The target is sulfurtransferase complex subunit TusB from a Theionarchaea archaeon.

Target sequence: MLYIVNKSPYSSHSLESCLKIAKEGDSVLLIEDGVLGVSHELVSKTQEKGISVYVLEADAHARGIQSPIPVVDYGGFVDLVAADGVVTWS

Starting nanobody, numbered sequentially rather than by an antibody scheme: QVQLQESGGGLVQAGGSLRLSCAASGTLSDSYIMGWYRQAPGKEREFVAAIDRYGYISYADSVKGRFTISRDNAKNTVYLQMNSLKPEDTAVYYCAVLDLDDDDPRVDLYWGQGTQVTVSS

The two are predicted to dock like this:
């Protein structure tokens, strides 16, 4: 299952709520303001559960963020959506 | 339902140009990302170019400097201007639209039927 998080964990519970239901082998993609959370402890907790976490390049670049987690471009975004079911958290 | 209609494919000599269009119709809310993939005979589908609703663009390395993507949000249409075409660009080109609605937090991915581009030497 692919989960898309578009809100910052500093101003929203979206990532925290996603972590409660995501399972090993699932993926999370941070987009829009969600990319502000690349260094948040919830990301490390998500990865510890065996969940892959990605950041959309365009949104990180627009916000001046240097991501310590894997980055995908729009080709990668479409590929992730095509490979998995998708749930967006807002 | 959303339907994608590609046009502009065809046969062209190496060094030539083609312009592809993809018009999206149906119950599309906001096209978050519109883009192009291609598949040559015996090869996997590969990314070509994409543009988001804010105008951010990404290209595959193999087409940078030769292809230009653009979109017309009022018509829900994406364009691919292909210049300096090479025989290696021969493929079926597929339009892809990723729809995201701020009021409906789901993402839907739509594919077109494809348009053939053939570049002769």
């Amino acid at each position: 299952m692919l989960y898309i998080v578009n809100k910052s964990p500093y101003s929203s519970h979206s990532l925290e709520s996603c972590l409660k239901i995501a399972k090993e082998g699932d993926s999370v993609l941070l987009i829009e303001d969600g990319v502000l959370g690349v260094s948040h402890e919830l990301v490390s907790k998500t990865q510890e559960k065996g969940i892959s976490v990605y950041v959309l390049e365009a949104d990180a670049h627009a916000r001046g963020i240097q991501s310590p987690i894997p980055v995908v471009d729009y080709g990668g975004f479409v590929d992730l959506v095509a490979a998995d079911g998708v749930v967006t958290w807002s | 339902q959303v339907q994608l209609q590609e046009s502009g494919g065809g046969l062209v000599q190496a060094g030539g140009s083609l312009r592809l269009s993809c018009a999206a119709s149906g119950t599309l809310s906001d096209s978050y990302i519109m883009g192009w993939y291609r598949q040559a005979p015996g090869k996997e589908r590969e990314f070509v170019a994409a543009i988001d609703r804010y105008g951010y663009i990404s290209y595959a390395d193999s087409v940078k400097g030769r292809f230009t993507i653009s979109r017309d949000n009022a018509k829900n249409t994406v364009y691919l201007q292909m210049n300096s075409l090479k025989p290696e660009d021969t493929a079926v080109y597929y339009c892809a639209v990723l729809d995201l609605d701020d009021d409906d937090p789901r993402v839907d991915l739509y594919w077109g039927q494809g348009t053939q581009v053939t570049v002769s030497s």

All structures and binding effects here are predictions, and none has been measured.

The first mutant is S31N/D102L. In the starting binder, S31 in CDR1 has no stable contact with the target, while D102 in CDR3 sits close to target E32, which is also negative. According to the prediction, the pair makes the binder better at holding the target, so it becomes the template, the design that further swaps build on. N31 hydrogen-bonds to target E32, and L102 packs against target N6, I31 and T88. Elsewhere, binder Y56 gains a hydrogen bond to target E57, L100 replaces Y32 and I33 against target F77, and Y32 loses its bond to target D59. Trading charge repulsion for a hydrogen bond and packing probably helps, though neither swap can be credited alone.

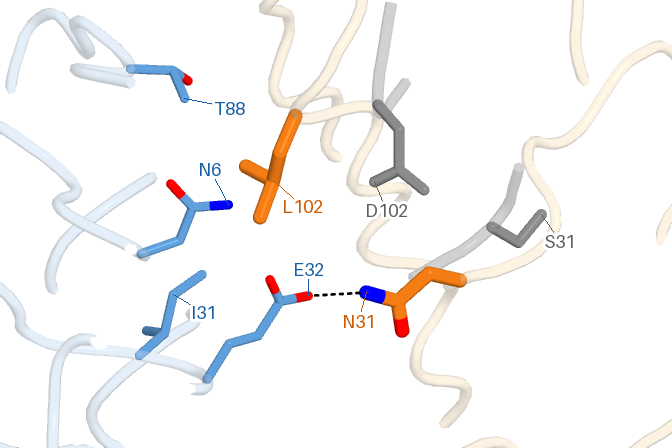
S31N/D102L beside target N6, I31, E32 and T88, with old side chains gray, new ones orange and target residues blue. Only one of the repeated predictions is pictured each time, with dashes for its possible hydrogen bonds; the text follows the consensus of the predictions, so the two can differ.

Y32N changes a CDR1 tyrosine that now has no lasting contact with the target. The likely effect is that binding gets stronger, and the swap joins the template. N32 has no steady partner either, although binder Y56 gains packing against target Y74 and binder L102 leaves target T88. The effect may be indirect, since the contacts give no clear explanation.

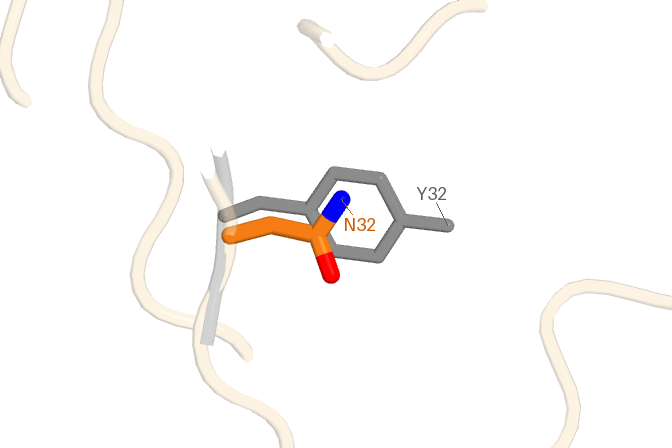
Y32N, with no target residue near enough to draw.

L100I alters the CDR3 leucine resting on target F77. This mutant is predicted to bind about as tightly as the template, which stays unchanged. Isoleucine meets the same ring, suggesting that either branching pattern will do here.

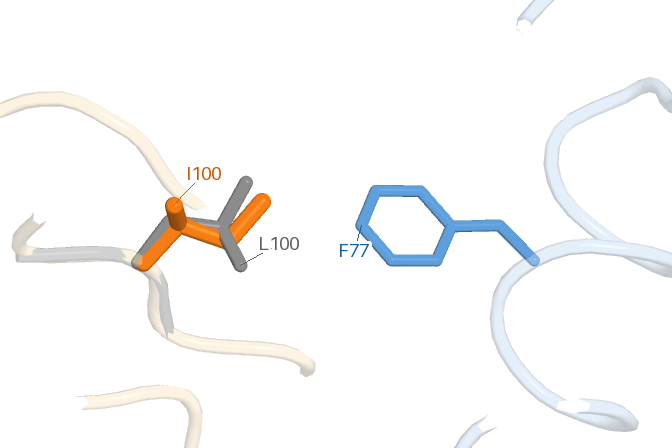
L100I beside target F77.

D52A/Y56I changes CDR2, where D52 hydrogen-bonds to and packs against target Y74, and Y56 hydrogen-bonds to target E57 while lying across E57, A58, H61 and Y74. The pair is expected to lower affinity and is dropped. A52 still touches target Y74, and I56 reaches target A58 and Y74, but their hydrogen bonds are gone, as is the one from binder S58 to the backbone of target Y74. This patch seems to need polar partners as well as packing.

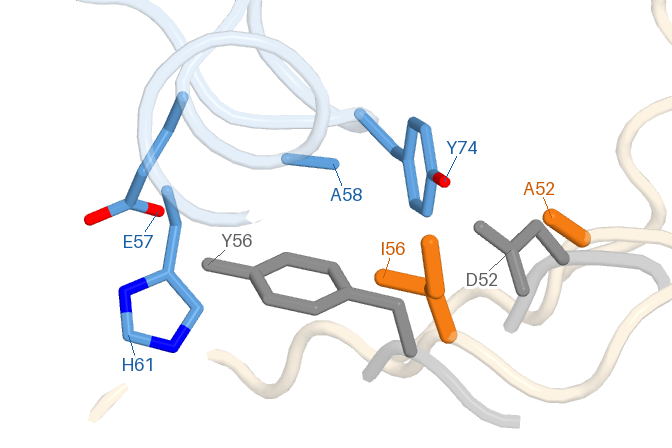
D52A/Y56I with target E57, A58, H61 and Y74.

L98Q replaces a CDR3 leucine nestled against target F77, V78 and V81. In the prediction, this mutant underperforms the template by a wide margin. Glutamine touches the same residues, so the likely problem is chemistry: its amide gives up water to sit among hydrophobic side chains that cannot hydrogen-bond to it.

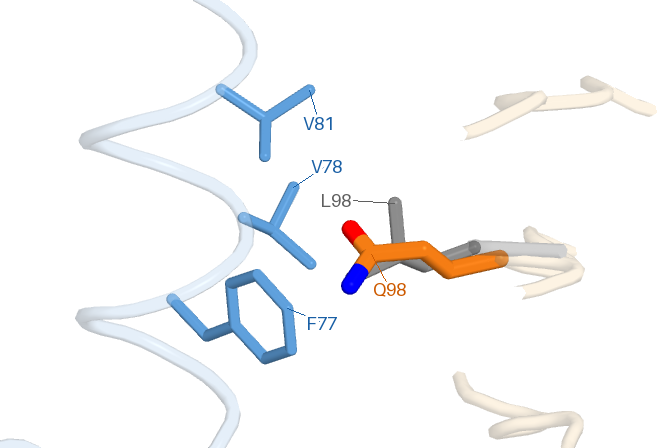
L98Q against target F77, V78 and V81.

Y56S/L109I changes both the tyrosine spanning target E57, A58, H61 and Y74 and a CDR3 leucine lying on target V78, V81 and A82. The mutant is modelled as engaging the target far less tightly than the template does. No reliable bound structure emerges, so there are no new contacts to interpret. Losing the ring is a plausible cause, but the altered branching at binder position 109 could contribute too.

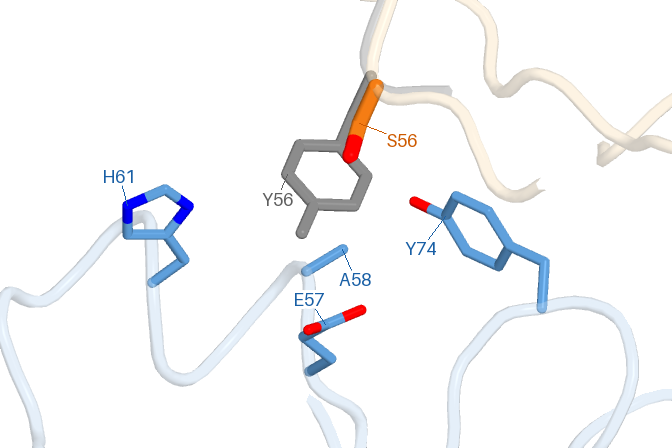
Y56S with target E57, A58, H61 and Y74.

Y56T changes that same tyrosine, the hydrogen-bond partner of target E57, on its own. By the prediction, it makes the binder worse at holding the target. Threonine keeps only the contact with target Y74. It appears too short to cover target A58 and H61 or bring its hydroxyl to E57, so the template keeps the tyrosine.

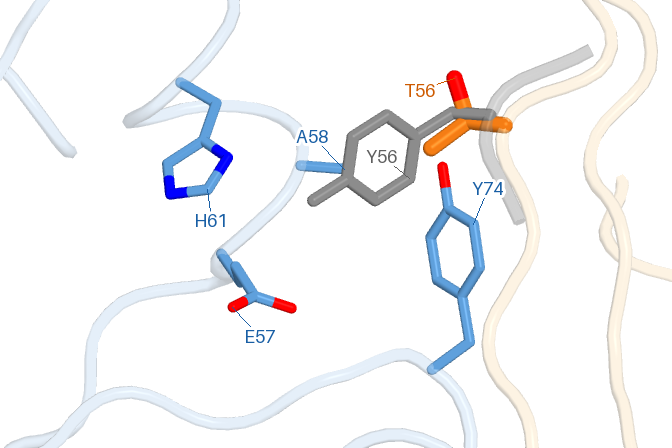
Y56T with target E57, A58, H61 and Y74.

P105E replaces a CDR3 proline that leans on target T88. The predicted effect is stronger binding, and this mutant becomes the template. E105 only grazes target T88 and S90, while binder V107 picks up contact with target I4. Since the glutamate itself does so little at the interface, the benefit may come from freeing the loop of proline's backbone constraint.

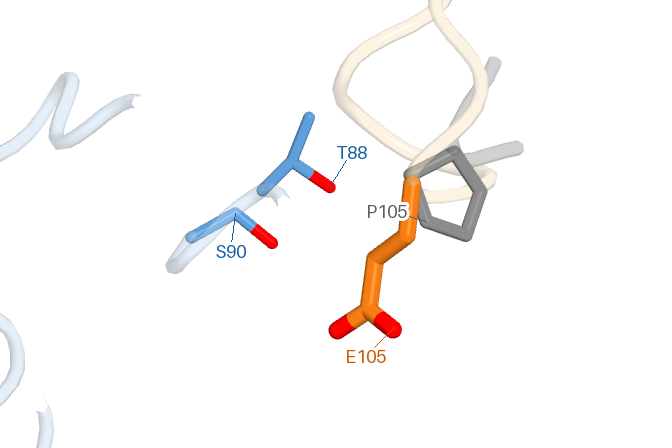
P105E near target T88 and S90.

Y56T/L102I again swaps the tyrosine covering target E57, A58, H61 and Y74, now along with the leucine on target N6 and I31. This mutant is computed to bind less tightly than the template and is set aside. I102 keeps the leucine's partners and adds target T88, and binder I33 regains target F77, but T56 again touches only target Y74. Given its result alone, Y56T is the likelier cause.

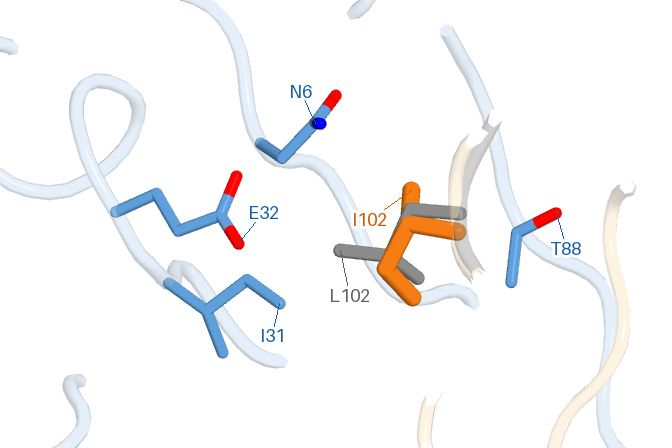
L102I with target N6, I31, E32 and T88.

In N31G/L109F, the outgoing asparagine hydrogen-bonds to target E32, and the leucine sits on target V78, V81 and A82. The pair is expected to lower affinity sharply. G31 has no stable contact, and F109 reaches only target V78. Binder V107 also loses target V81, W111 loses target V78, and Y56 stops packing against target E57. The ring may be too bulky to fit along this helix, though the missing hydrogen bond could matter as well.

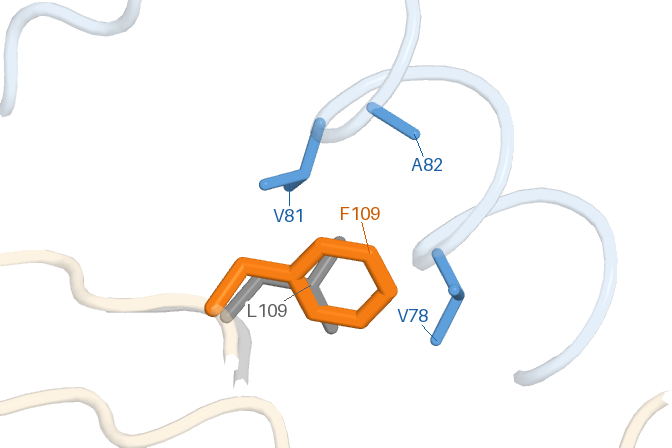
L109F beside target V78, V81 and A82.

L100I comes up again, now with E105 in the template and the leucine still on target F77. The mutant matches the template in predicted binding and is not carried forward. As before, isoleucine preserves the contact and apparently adds nothing.

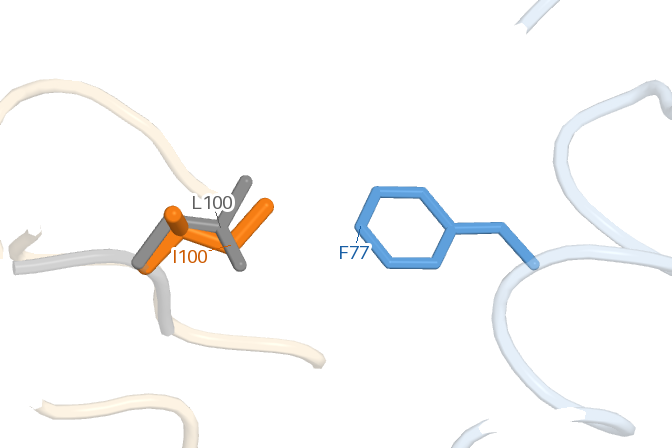
L100I next to target F77.

S58N/L98M changes a CDR2 serine that touches target D73 and hydrogen-bonds to the backbone of target Y74, plus the leucine on target F77, V78 and V81. The modelled mutant engages the target about as tightly as the template does, so neither swap is kept. N58 retains the serine's contacts and adds a hydrogen bond to target E57, M98 retains the leucine's, and binder V107 loses target I4. Methionine probably suits this spot better than glutamine because it is nonpolar, although the two swaps could be offsetting each other.

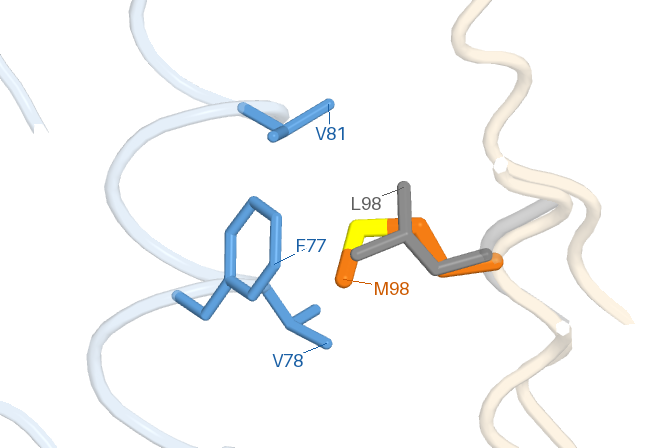
L98M against target F77, V78 and V81.

I33M replaces a CDR1 isoleucine that rests against target Y74. According to the prediction, it leaves the binder worse at holding the target. Methionine still touches target Y74, but binder L98 loses target V78. Perhaps a branched side chain supports the neighboring packing better than a long, flexible one.

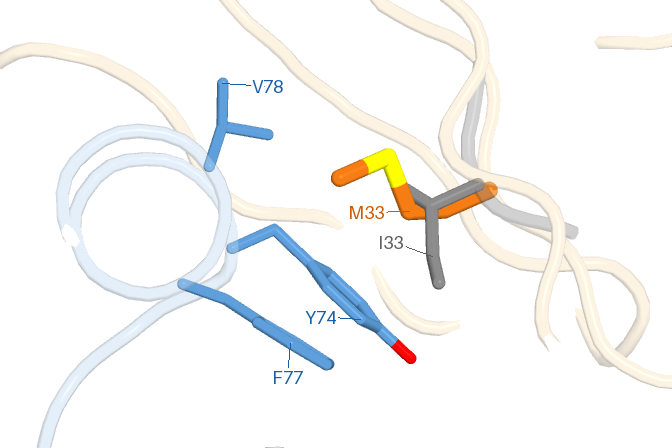
I33M with target Y74, F77 and V78.

S58Y/E105Y puts tyrosines in place of the serine contacting target D73 and the Y74 backbone, and the glutamate brushing target T88 and S90. The likely effect is that binding gets much weaker. Y105 packs against target T88 and S90, and Y58 touches and hydrogen-bonds to target D73. However, the bond to the target backbone disappears, and binder Y56 no longer packs against target E57. A large ring at binder position 58 may push CDR2 out of place.

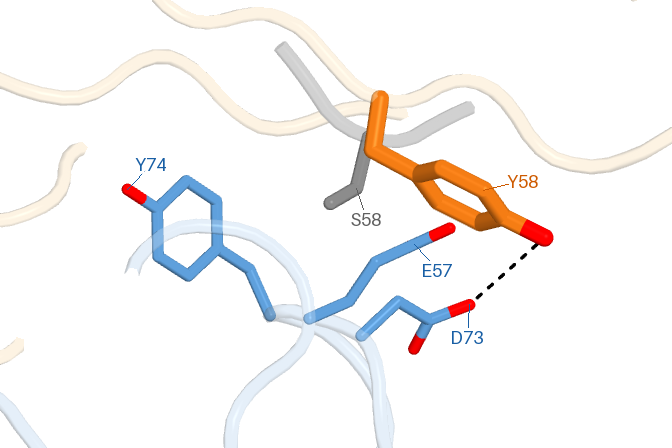
S58Y near target E57, D73 and Y74.

D52Y/E105Q swaps the aspartate hydrogen-bonded to target Y74 and the glutamate skimming target T88 and S90. This mutant is predicted to bind far less tightly than the template. Q105 stays peripheral, while Y52 leaves target Y74 for target L56 and A58. Binder Y56 loses its packing against target E57 and Y74, and framework Y37 loses a hydrogen bond to target D79. New contacts from binder I33, F47 and A96 suggest that the interface shifts to make room for the ring.

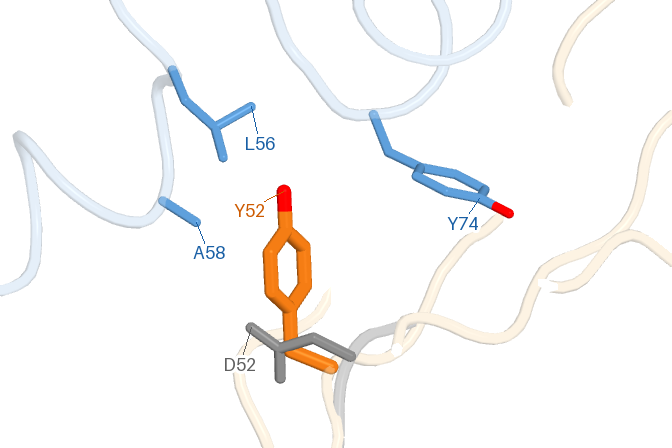
D52Y with target L56, A58 and Y74.

D52Q/V107P changes the same partner of target Y74, along with a CDR3 valine touching target I4, V81 and V86. The pair is expected to cost a great deal of affinity. Q52 touches target Y74 without a hydrogen bond, and P107 misses target V81. Binder S58 also lets go of target D73 and Y74, and Y56 stops packing against target E57. A disturbed CDR2, a proline-constrained CDR3 or both could be responsible.

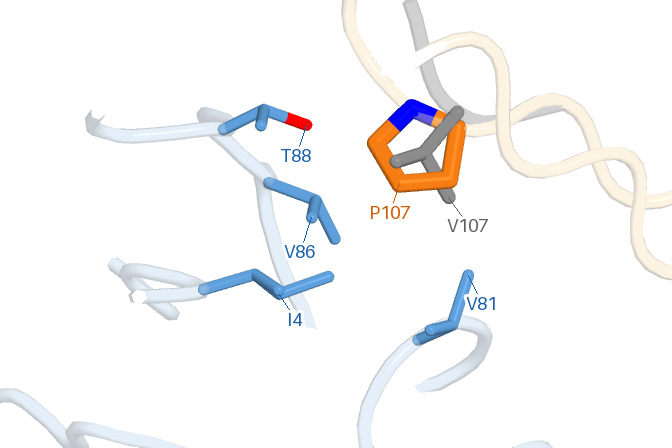
V107P with target I4, V81, V86 and T88.

L100Y/L102I changes two CDR3 leucines, the first on target F77 and the second on target N6 and I31. This mutant is predicted to outbind the template and takes its place. Y100 bridges target I31 and F77, while I102 reaches target I4, N6, I31 and T88. Binder D103 gains a hydrogen bond to target N6 and I33 regains target F77, although V107 loses target I4. Fuller coverage of this largely hydrophobic surface is the probable reason, with the credit belonging to the pair.

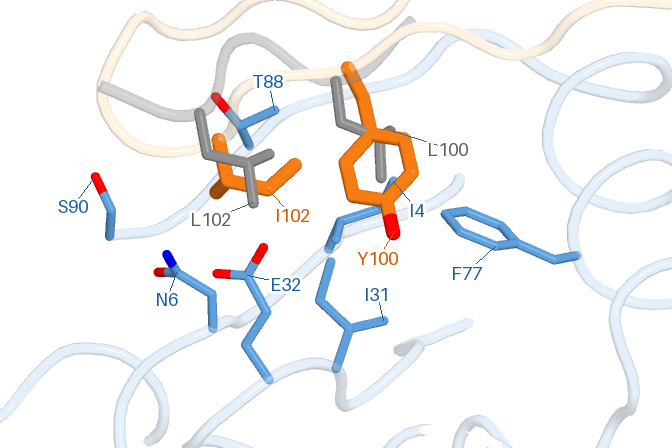
L100Y/L102I among target I4, N6, I31, E32, F77, T88 and S90.

D52E/L98I swaps the aspartate bonded to target Y74 and the leucine on target F77, V78 and V81. The mutant is computed to engage the target far less tightly than the template does. E52 touches target Y74 but makes no hydrogen bond, I98 misses target V81, and binder Y56 loses its packing against target E57. Charge and hydrophobic character are preserved, which points to side-chain length and shape as the trouble.

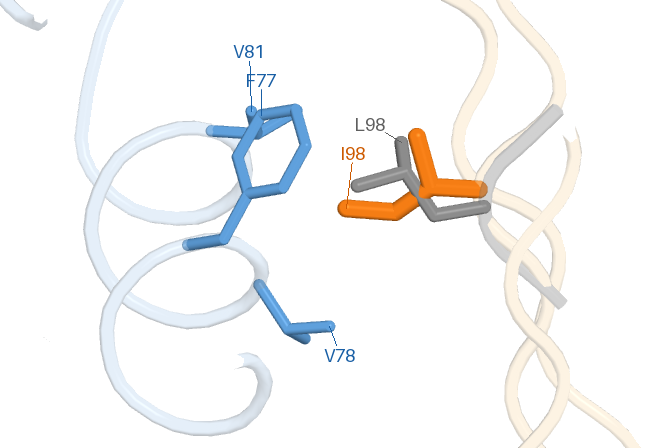
L98I against target F77, V78 and V81.

I33L/E105Y changes the isoleucine now on target Y74 and F77, and the glutamate in faint contact with target T88. According to the prediction, the binder is about as good at holding the target as before, so the template stands. L33 keeps the isoleucine's partners, Y105 packs against target T88, and binder D103 gains a hydrogen bond to target S90. Tyrosine seems acceptable at binder position 105, which makes S58Y the stronger suspect in S58Y/E105Y.

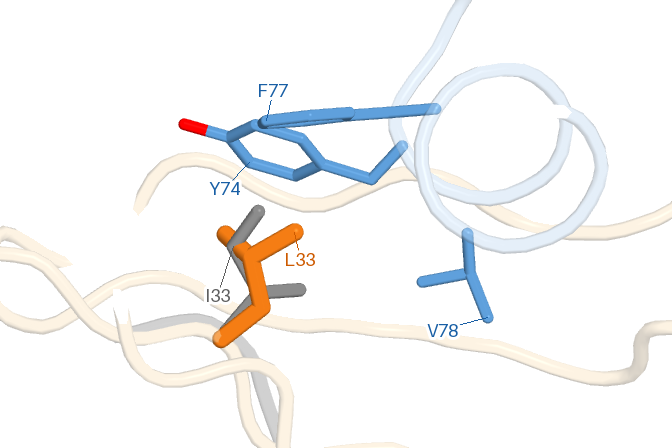
I33L with target Y74, F77 and V78.

The best design overall carries S31N/Y32N/L100Y/D102I/P105E. It is predicted to bind far better than the starting nanobody, and its interface is modelled with confidence.

Final sequence: QVQLQESGGGLVQAGGSLRLSCAASGTLSDNNIMGWYRQAPGKEREFVAAIDRYGYISYADSVKGRFTISRDNAKNTVYLQMNSLKPEDTAVYYCAVLDYDIDDERVDLYWGQGTQVTVSS

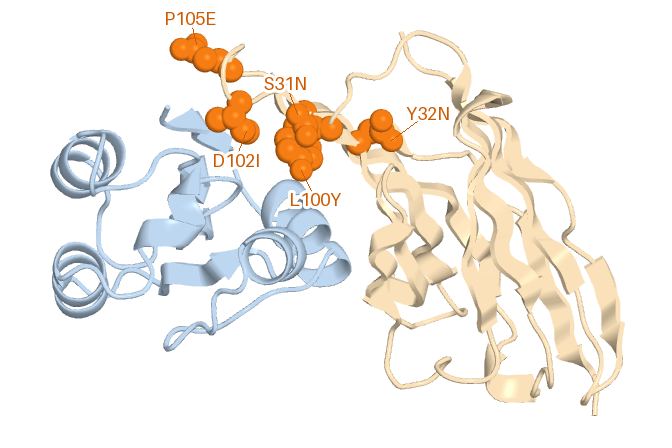
The whole final complex, with the target pale blue, the binder pale orange and side chains that differ from the start as orange spheres.

The predictions favor a binder that covers the target helix from Y74 to A82 with well-fitted hydrophobic side chains. That means leucine, or possibly methionine, at binder position 98, isoleucine or leucine at 33, valine at 107 and leucine at 109, supported by framework Y37, F47 and W111. Alongside them, binder Y100 and I102 together extend the coverage to target I4, N6, I31 and T88.

In CDR2, the predictions favor precise hydrogen bonding: aspartate at 52 for target Y74, tyrosine at 56 for target E57 and its neighbors, and a small polar residue at 58 for the backbone of target Y74. Every mutant that replaces binder D52 loses its hydrogen bond and fares worse, though each carries a second swap. At the edges, asparagine is preferred to tyrosine at binder position 32 and glutamate to proline at 105, without much direct contact from either.

The predictions argue against a polar side chain at binder position 98, a short one at 56 and methionine at 33. On the less certain evidence of paired swaps, they also argue against a negative charge at 102 beside target E32, aromatic rings at 52, 58 or 109, isoleucine at 98 and proline at 107.